# Tuning a minibinder interface on a bacterial kinase

The target was a bacterial kinase, or possibly one domain of it.

Target sequence: MEAVMFIGIQATGKSSFYRANFHDTHVRINLDMLKTRHREKKLFECCMEIKQSFVLDNTNLSKKLRQNFIAPILENGIKLKGYYFSSQIEDALKRNSERSVQVPERGILSAYKKLELPSYEEGFSELYYVKLNDEGFIVSEWEK

Starting binder, 63 residues: MKEYTEEQKEAIEIFKEYVKMFRKQTNMPDEELVNKSKAHYEGFMVSFSDDEIEEIKKEVAKQ

The predicted pose of the binder on its target:
Amino acid sequence: MEAVMFIGIQATGKSSFYRANFHDTHVRINLDMLKTRHREKKLFECCMEIKQSFVLDNTNLSKKLRQNFIAPILENGIKLKGYYFSSQIEDALKRNSERSVQVPERGILSAYKKLELPSYEEGFSELYYVKLNDEGFIVSEWEK
Amino acid sequence: MKEYTEEQKEAIEIFKEYVKMFRKQTNMPDEELVNKSKAHYEGFMVSFSDDEIEEIKKEVAKQ
Repeated sequence: MEAVMFIGIQATGKSSFYRANFHDTHVRINLDMLKTRHREKKLFECCMEIKQSFVLDNTNLSKKLRQNFIAPILENGIKLKGYYFSSQIEDALKRNSERSVQVPERGILSAYKKLELPSYEEGFSELYYVKLNDEGFIVSEWEK
Repeated sequence: MKEYTEEQKEAIEIFKEYVKMFRKQTNMPDEELVNKSKAHYEGFMVSFSDDEIEEIKKEVAKQ
């Protein structure tokens, strides 16, 4: 089994990337879908207990918040992979403005301010950079 | 009266902006607007306890 963590601000393609690559093999742990942090915690603990592969599909902005999941993952000997979604603020604001259902730009800007880039020192065994363009996803290995 | 951090106060302000924006985009009643806004604003959900979220939703829906 493996644990996967997505990292990035809104409007960067995380949910689409999950559906394209993980939908058939990984349980999606998503706070918007689960509605409460209690359900998120219980599903996370359950996945680790039963050795079910999962994706933590949230913004996961700060190293401190990421550590709340990373620490127990590593303590249980679970392989951890990370996908950082390119969070260029101009691109995210443009995509938001083109959506049929838009969110306030202040929400995206607040997330951008809080975003801390991932590093291998957090405990990722593999770490990837994901960029979304008009033709699809481009995935490359994170530089050490 | 609860004393929220400055970060939590900002999250409440942003949550209210979500509600205002979705009111412009839909014909939902205010109760549904706060539920939709919660579902789209992860920053709100990570800044408060589940009980605090429900209290804030109720207060904003009255406005």

The site on the target included a largely nonpolar loop (V101 to P104), basic helix residues (R106, K114), a polar loop (N58, T59) and a mixed patch from L31 to R37. Binder helix 1 covered the first two regions, and helices 2 to 4 reached the others.

Every structure and binding outcome here was computed, not measured. Each mutant was built from, and compared with, the best binder so far, called the parent.

## Helix 1 and the contacts around helix 3

The first mutant was Y18H/E42D. Binder Y18 lay against target V103 and P104, while E42 touched target N58 and hydrogen-bonded to T59. The pair was predicted to destabilize the complex. No reliable pose emerged, but a smaller, more polar ring at 18 may have covered the nonpolar loop less well.

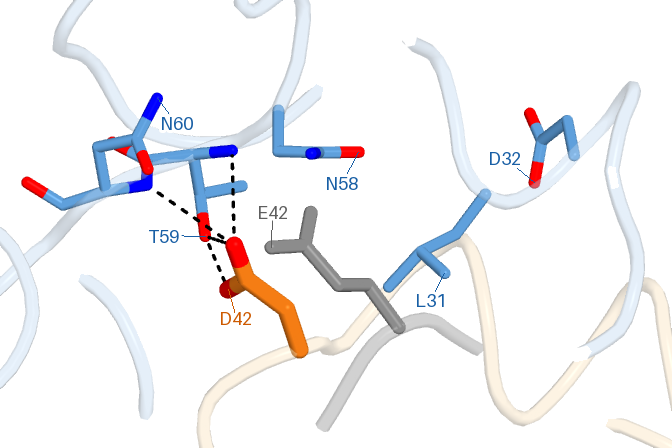
E42D near target D32, N58 and T59, with the old side chain gray, the new one orange and target residues blue. In every panel, a dashed line is a polar contact in that particular model; only those that persist from model to model count as bonds in the text.

Q25D/F48H changed a glutamine that hydrogen-bonded to the target Q102 backbone and a phenylalanine whose backbone bonded to target R37. Computed binding went down sharply, and the binder could not be placed with confidence. Aspartate is shorter than glutamine and lacks its side-chain hydrogen-bond donor, which may have contributed.

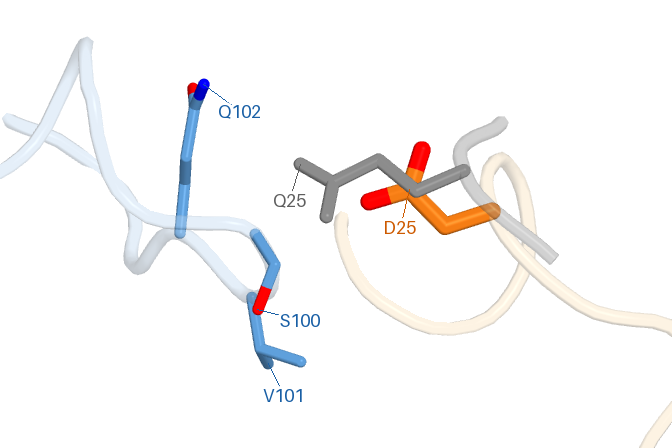
Q25D beside target S100, V101 and Q102.

In F22H/E42D, the original phenylalanine rested on target V101 and the glutamate on target N58 and T59. This mutant was expected to be a weaker binder. Its pose was uncertain, though histidine plausibly made a poorer partner for valine.

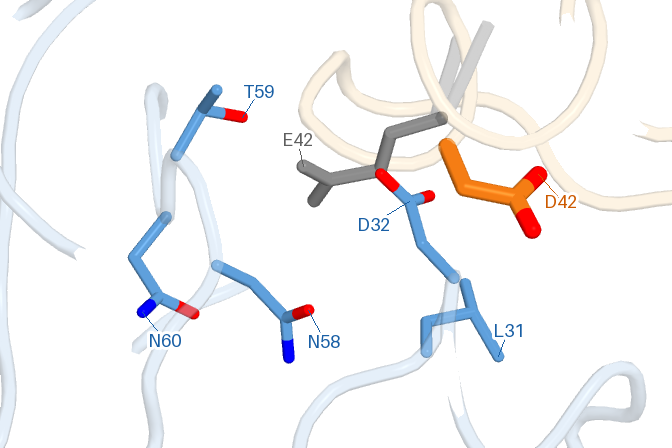
E42D overlaid on the parent's pose, near target N58 and T59.

M21H/F22A/M45R/D50R came next. Binder M21 and F22 covered target V101 to P104, M45 met target L31, D32 and R37, and D50 met target T36 and R37. The set was predicted to be severely damaging and gave no dependable pose. Lost nonpolar surface and added positive charge near target R37 were both possible causes. The starting design remained the parent.

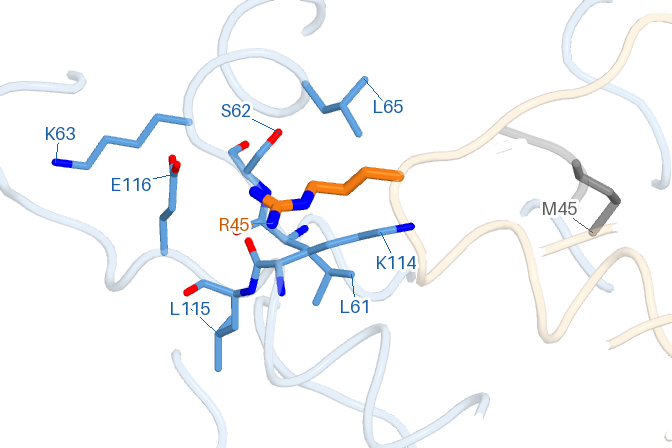
M45R overlaid on the parent's pose, with target L61, K63, L65 and K114.

## The face formed by helices 2 and 3

In H40E/E42D/G43I/V46D, only E42 had been well engaged, at target N58 and T59. Binder H40 grazed target D32 and V103, V46 grazed target L31 and R37, and G43 had no lasting partner. The mutations were predicted to stabilize the complex, and this mutant became the parent.

The new I43 nestled against target L61, S110, A111 and K114, while D46 formed a salt bridge with target R37 and touched L65. Binder E40 lay on target V103 and bonded through its backbone to Q10, and D42 kept the bonds to target T59. Elsewhere, binder Y18, T26 and A39 gained packing and E17 lost some. Filling the space beside a glycine and pairing a charge probably both contributed, but neither was tested alone.

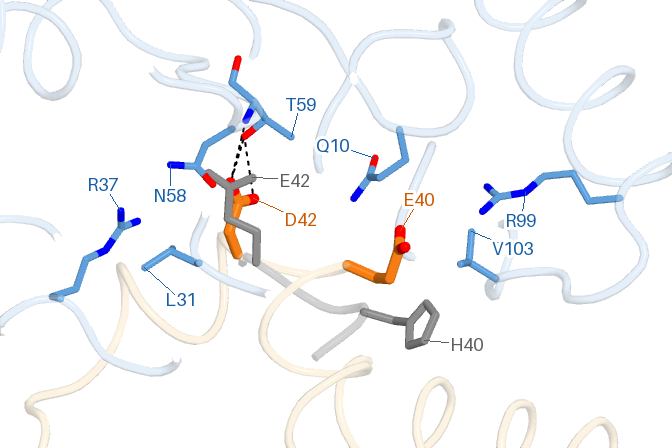
E42D and H40E among target Q10, T59, R99 and V103.

S37A/A39L altered a serine with no persistent target contact and an alanine that touched target D32. Computed binding went up, and both mutations were carried forward. Binder L39 now leaned on target K35, A37 remained unengaged, and E40 lost its backbone bond to target Q10. Leucine may have suited the lysine's aliphatic stem, while alanine may have steadied helix 2.

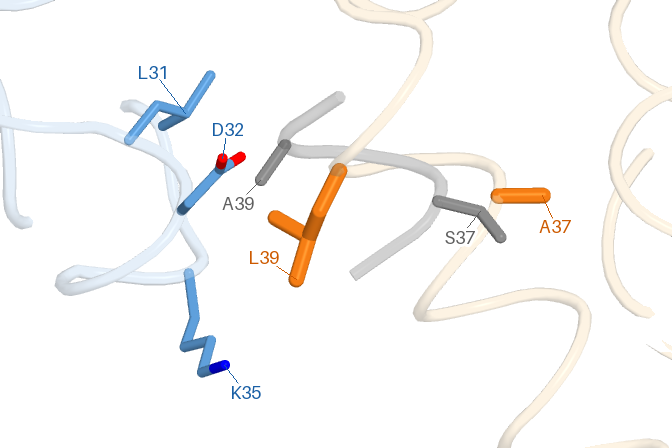
A39L and S37A with target L31, D32 and K35.

E10Q/E40W replaced two glutamates: E10 was paired with target R106, and E40 skimmed target Q10, R99 and V103. The change was expected to hurt. Although W40 contacted target V101 and V103 and hydrogen-bonded to D32, Q10 of the binder hardly reached target R106, and binder T26 and K38 lost contacts. The new packing apparently did not repay these losses.

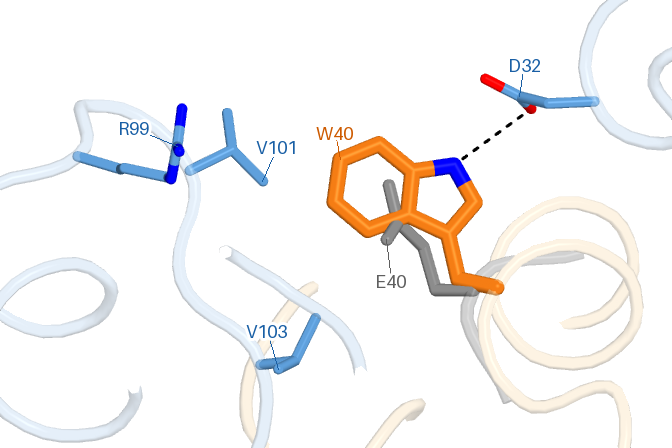
E40W among target D32, R99, V101 and V103.

## Contacts along the nonpolar loop and the mixed patch

In E7Y/F22V/L39A/F44E, the old E7 brushed target K114, F22 covered target V101 and V103, L39 met target K35, and F44 had no steady partner. The mutant was expected to be a much weaker binder. Its placement was unresolved, but shrinking two nonpolar contact residues offered one explanation.

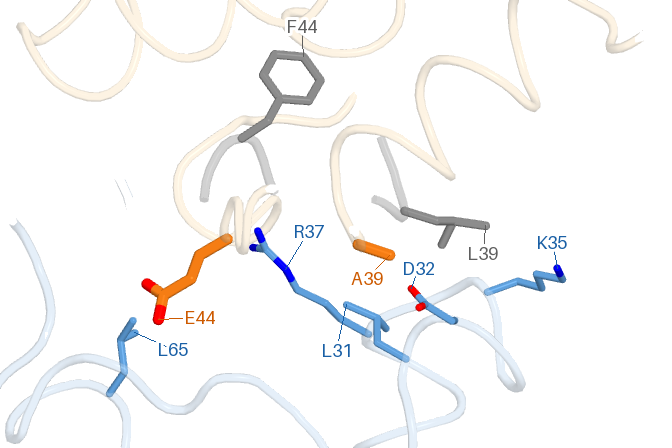
L39A and F44E overlaid on the parent's pose, with target D32, K35, R37 and L65.

Y18L/M21W/Q25V/M45Y changed three helix 1 residues that together covered target V101 to P104 and G107, plus the methionine on target L31. It was predicted to destabilize the complex greatly, and no trustworthy pose was found. The reshaped side chains may have fitted poorly, and valine could not reproduce glutamine's side-chain hydrogen bonding.

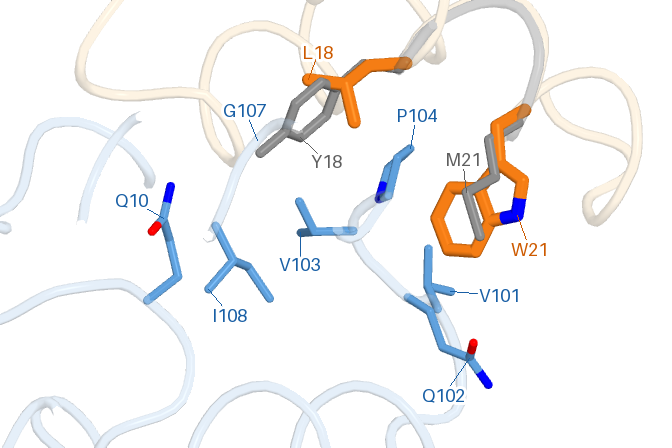
Y18L and M21W against target V101 to P104 and G107.

M45V/F48N exchanged the methionine on target L31 and a phenylalanine that no longer held a steady target contact. Computed binding fell steeply. Binder V45 only grazed target R37, N48 found no partner, and K38 lost its bond to the target K35 backbone. Valine probably lacked the reach for target L31, though F48 may also have supported the binder's fold.

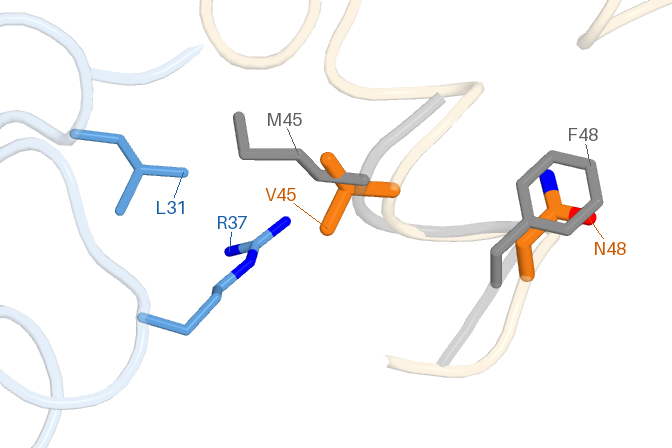
M45V and F48N near target L31 and R37.

F22A/Y41M replaced two aromatic residues, F22 on target V101 and V103, and Y41, which hydrogen-bonded to target S110. The pair was predicted to be highly damaging. Without a reliable pose, the loss of ring packing and of the tyrosine hydroxyl could only be suspected as causes.

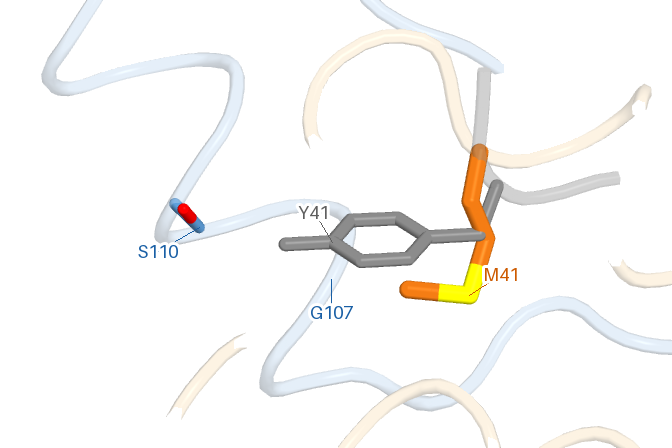
Y41M beside target G107 and S110.

## Polar positions on helices 2 and 3

In K38L/E40D, the lysine had bonded to the target K35 backbone, and the glutamate had lightly touched target Q10, R99 and V103. Computed binding went down. Binder L38 made no lasting contact, and D40 sat close to target D32, suggesting charge repulsion on top of a lost hydrogen bond.

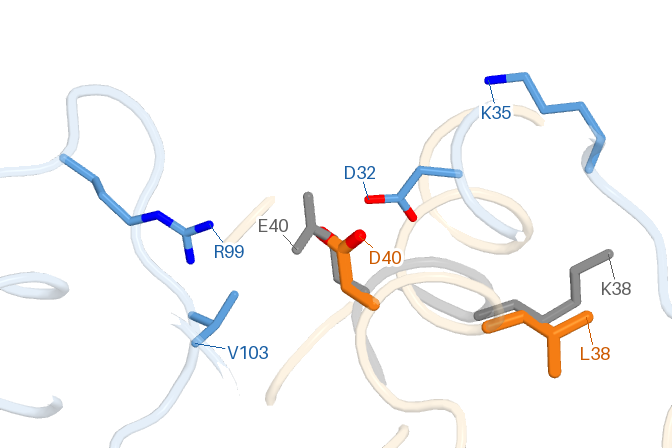
E40D and K38L with target D32, K35, R99 and V103.

K36D/Y41W/F44D/D46R involved Y41, bonded to target S110, and D46, engaged with target R37 and L65. Binder K36 only brushed target V101, and F44 was unengaged. The mutations were expected to hurt badly. The pose was indeterminate, but arginine at 46 would plausibly have turned attraction to target R37 into repulsion.

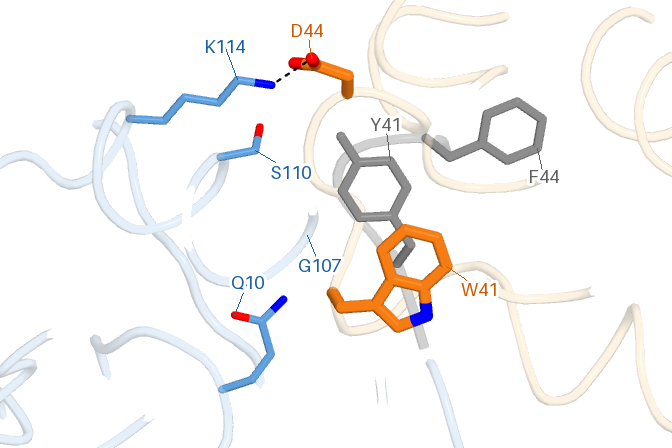
Y41W and F44D with target Q10, G107, S110 and K114.

M28L/D42H changed a loop methionine without steady target contact and the aspartate bonded to target T59. It was predicted to be advantageous and became the parent. Binder H42 fitted against target Q10 and T59 and hydrogen-bonded to D32. Binder E7 regained its salt bridge to target K114 and E40 its backbone bond to target Q10, although K36 approached the like-charged target R99. Histidine may have suited the acidic target D32 better than a carboxylate did, but a contribution from L28 could not be excluded.

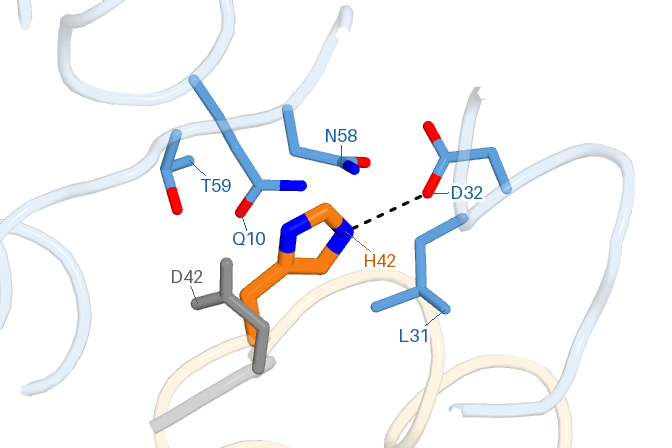
D42H among target Q10, D32, N58 and T59.

## Packing across helices 1 to 3

I14H/M45A replaced the isoleucine lying along target R106 and the methionine on target L31. This mutant was expected to be a far weaker binder. Binder H14 kept the packing on target R106 and added a hydrogen bond, while A45 offered only a backbone bond to target R37. Binder L39 shifted from target K35 to D32. New polar contacts seemingly could not replace the cover over target L31.

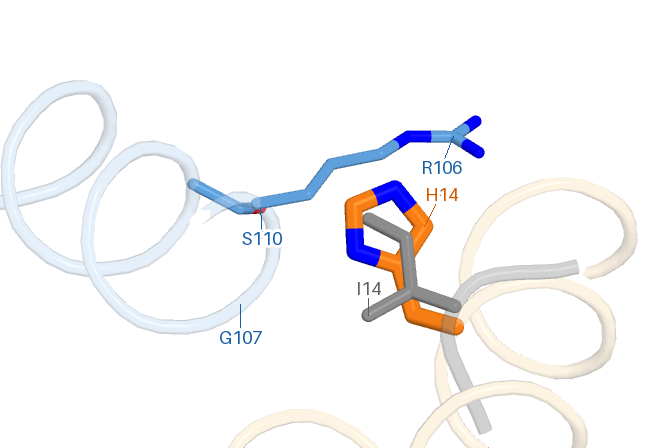
I14H beside target R106, G107 and S110.

In Y18M/L39H, the tyrosine had spanned target V103, P104 and G107, and the leucine had rested on target K35. The pair was predicted to destabilize the complex strongly. Binder M18 kept target V103 and P104 but missed G107, H39 moved to target D32, and Q25 lost its packing against target Q102. A looser fit at either position could have been responsible.

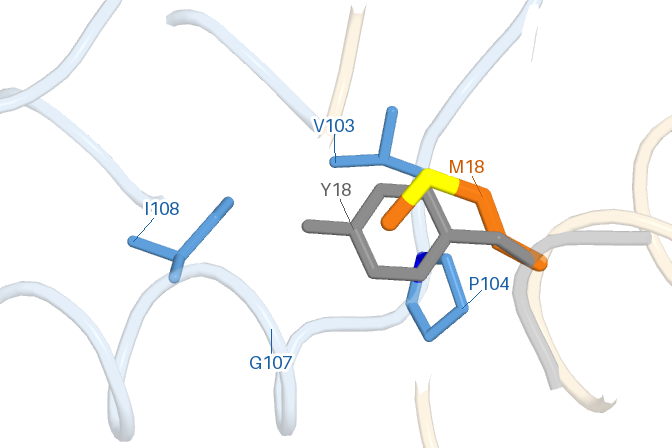
Y18M against target V103, P104 and G107.

## The whole interface

The best design carried M28L/S37A/A39L/H40E/E42H/G43I/V46D and was expected to be a much stronger binder than the start, with a confidently modelled interface.

Final sequence: MKEYTEEQKEAIEIFKEYVKMFRKQTNLPDEELVNKAKLEYHIFMDSFSDDEIEEIKKEVAKQ

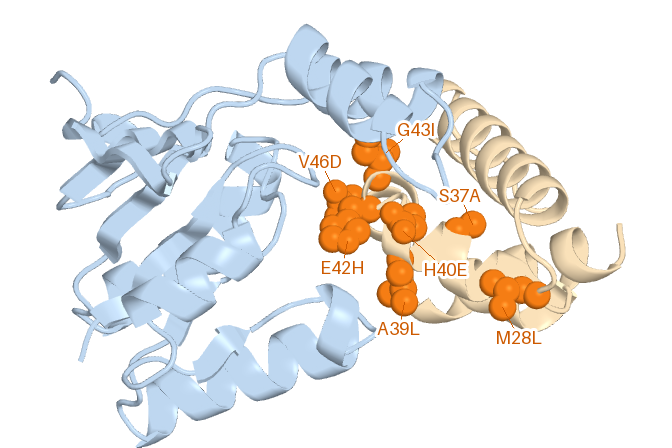
The final complex, with the target pale blue, the binder pale orange and side chains that differ from the start as orange spheres.

Mutations always came in groups, so preferences at single positions remained inferences. On binder helix 1, the predictions favored aromatics at 18 and 22, methionine at 21 and glutamine at 25 over the target's nonpolar loop, with I14 and glutamates facing target R106 and E7 facing target K114.

Along helices 2 and 3, they favored K38 and L39 at target K35, glutamate at 40 (finally paired with target R99), tyrosine at 41 for target S110, and histidine at 42 near target D32. They also favored a branched nonpolar residue at 43 against target L61 and A111, methionine at 45 on target L31, and an acid at 46 for target R37.

The changes to avoid, by these predictions, were shrinking the binder's contact aromatics, replacing M45 or Q25, giving up salt bridges to target R37 or R106, and putting aspartate at 40 beside target D32.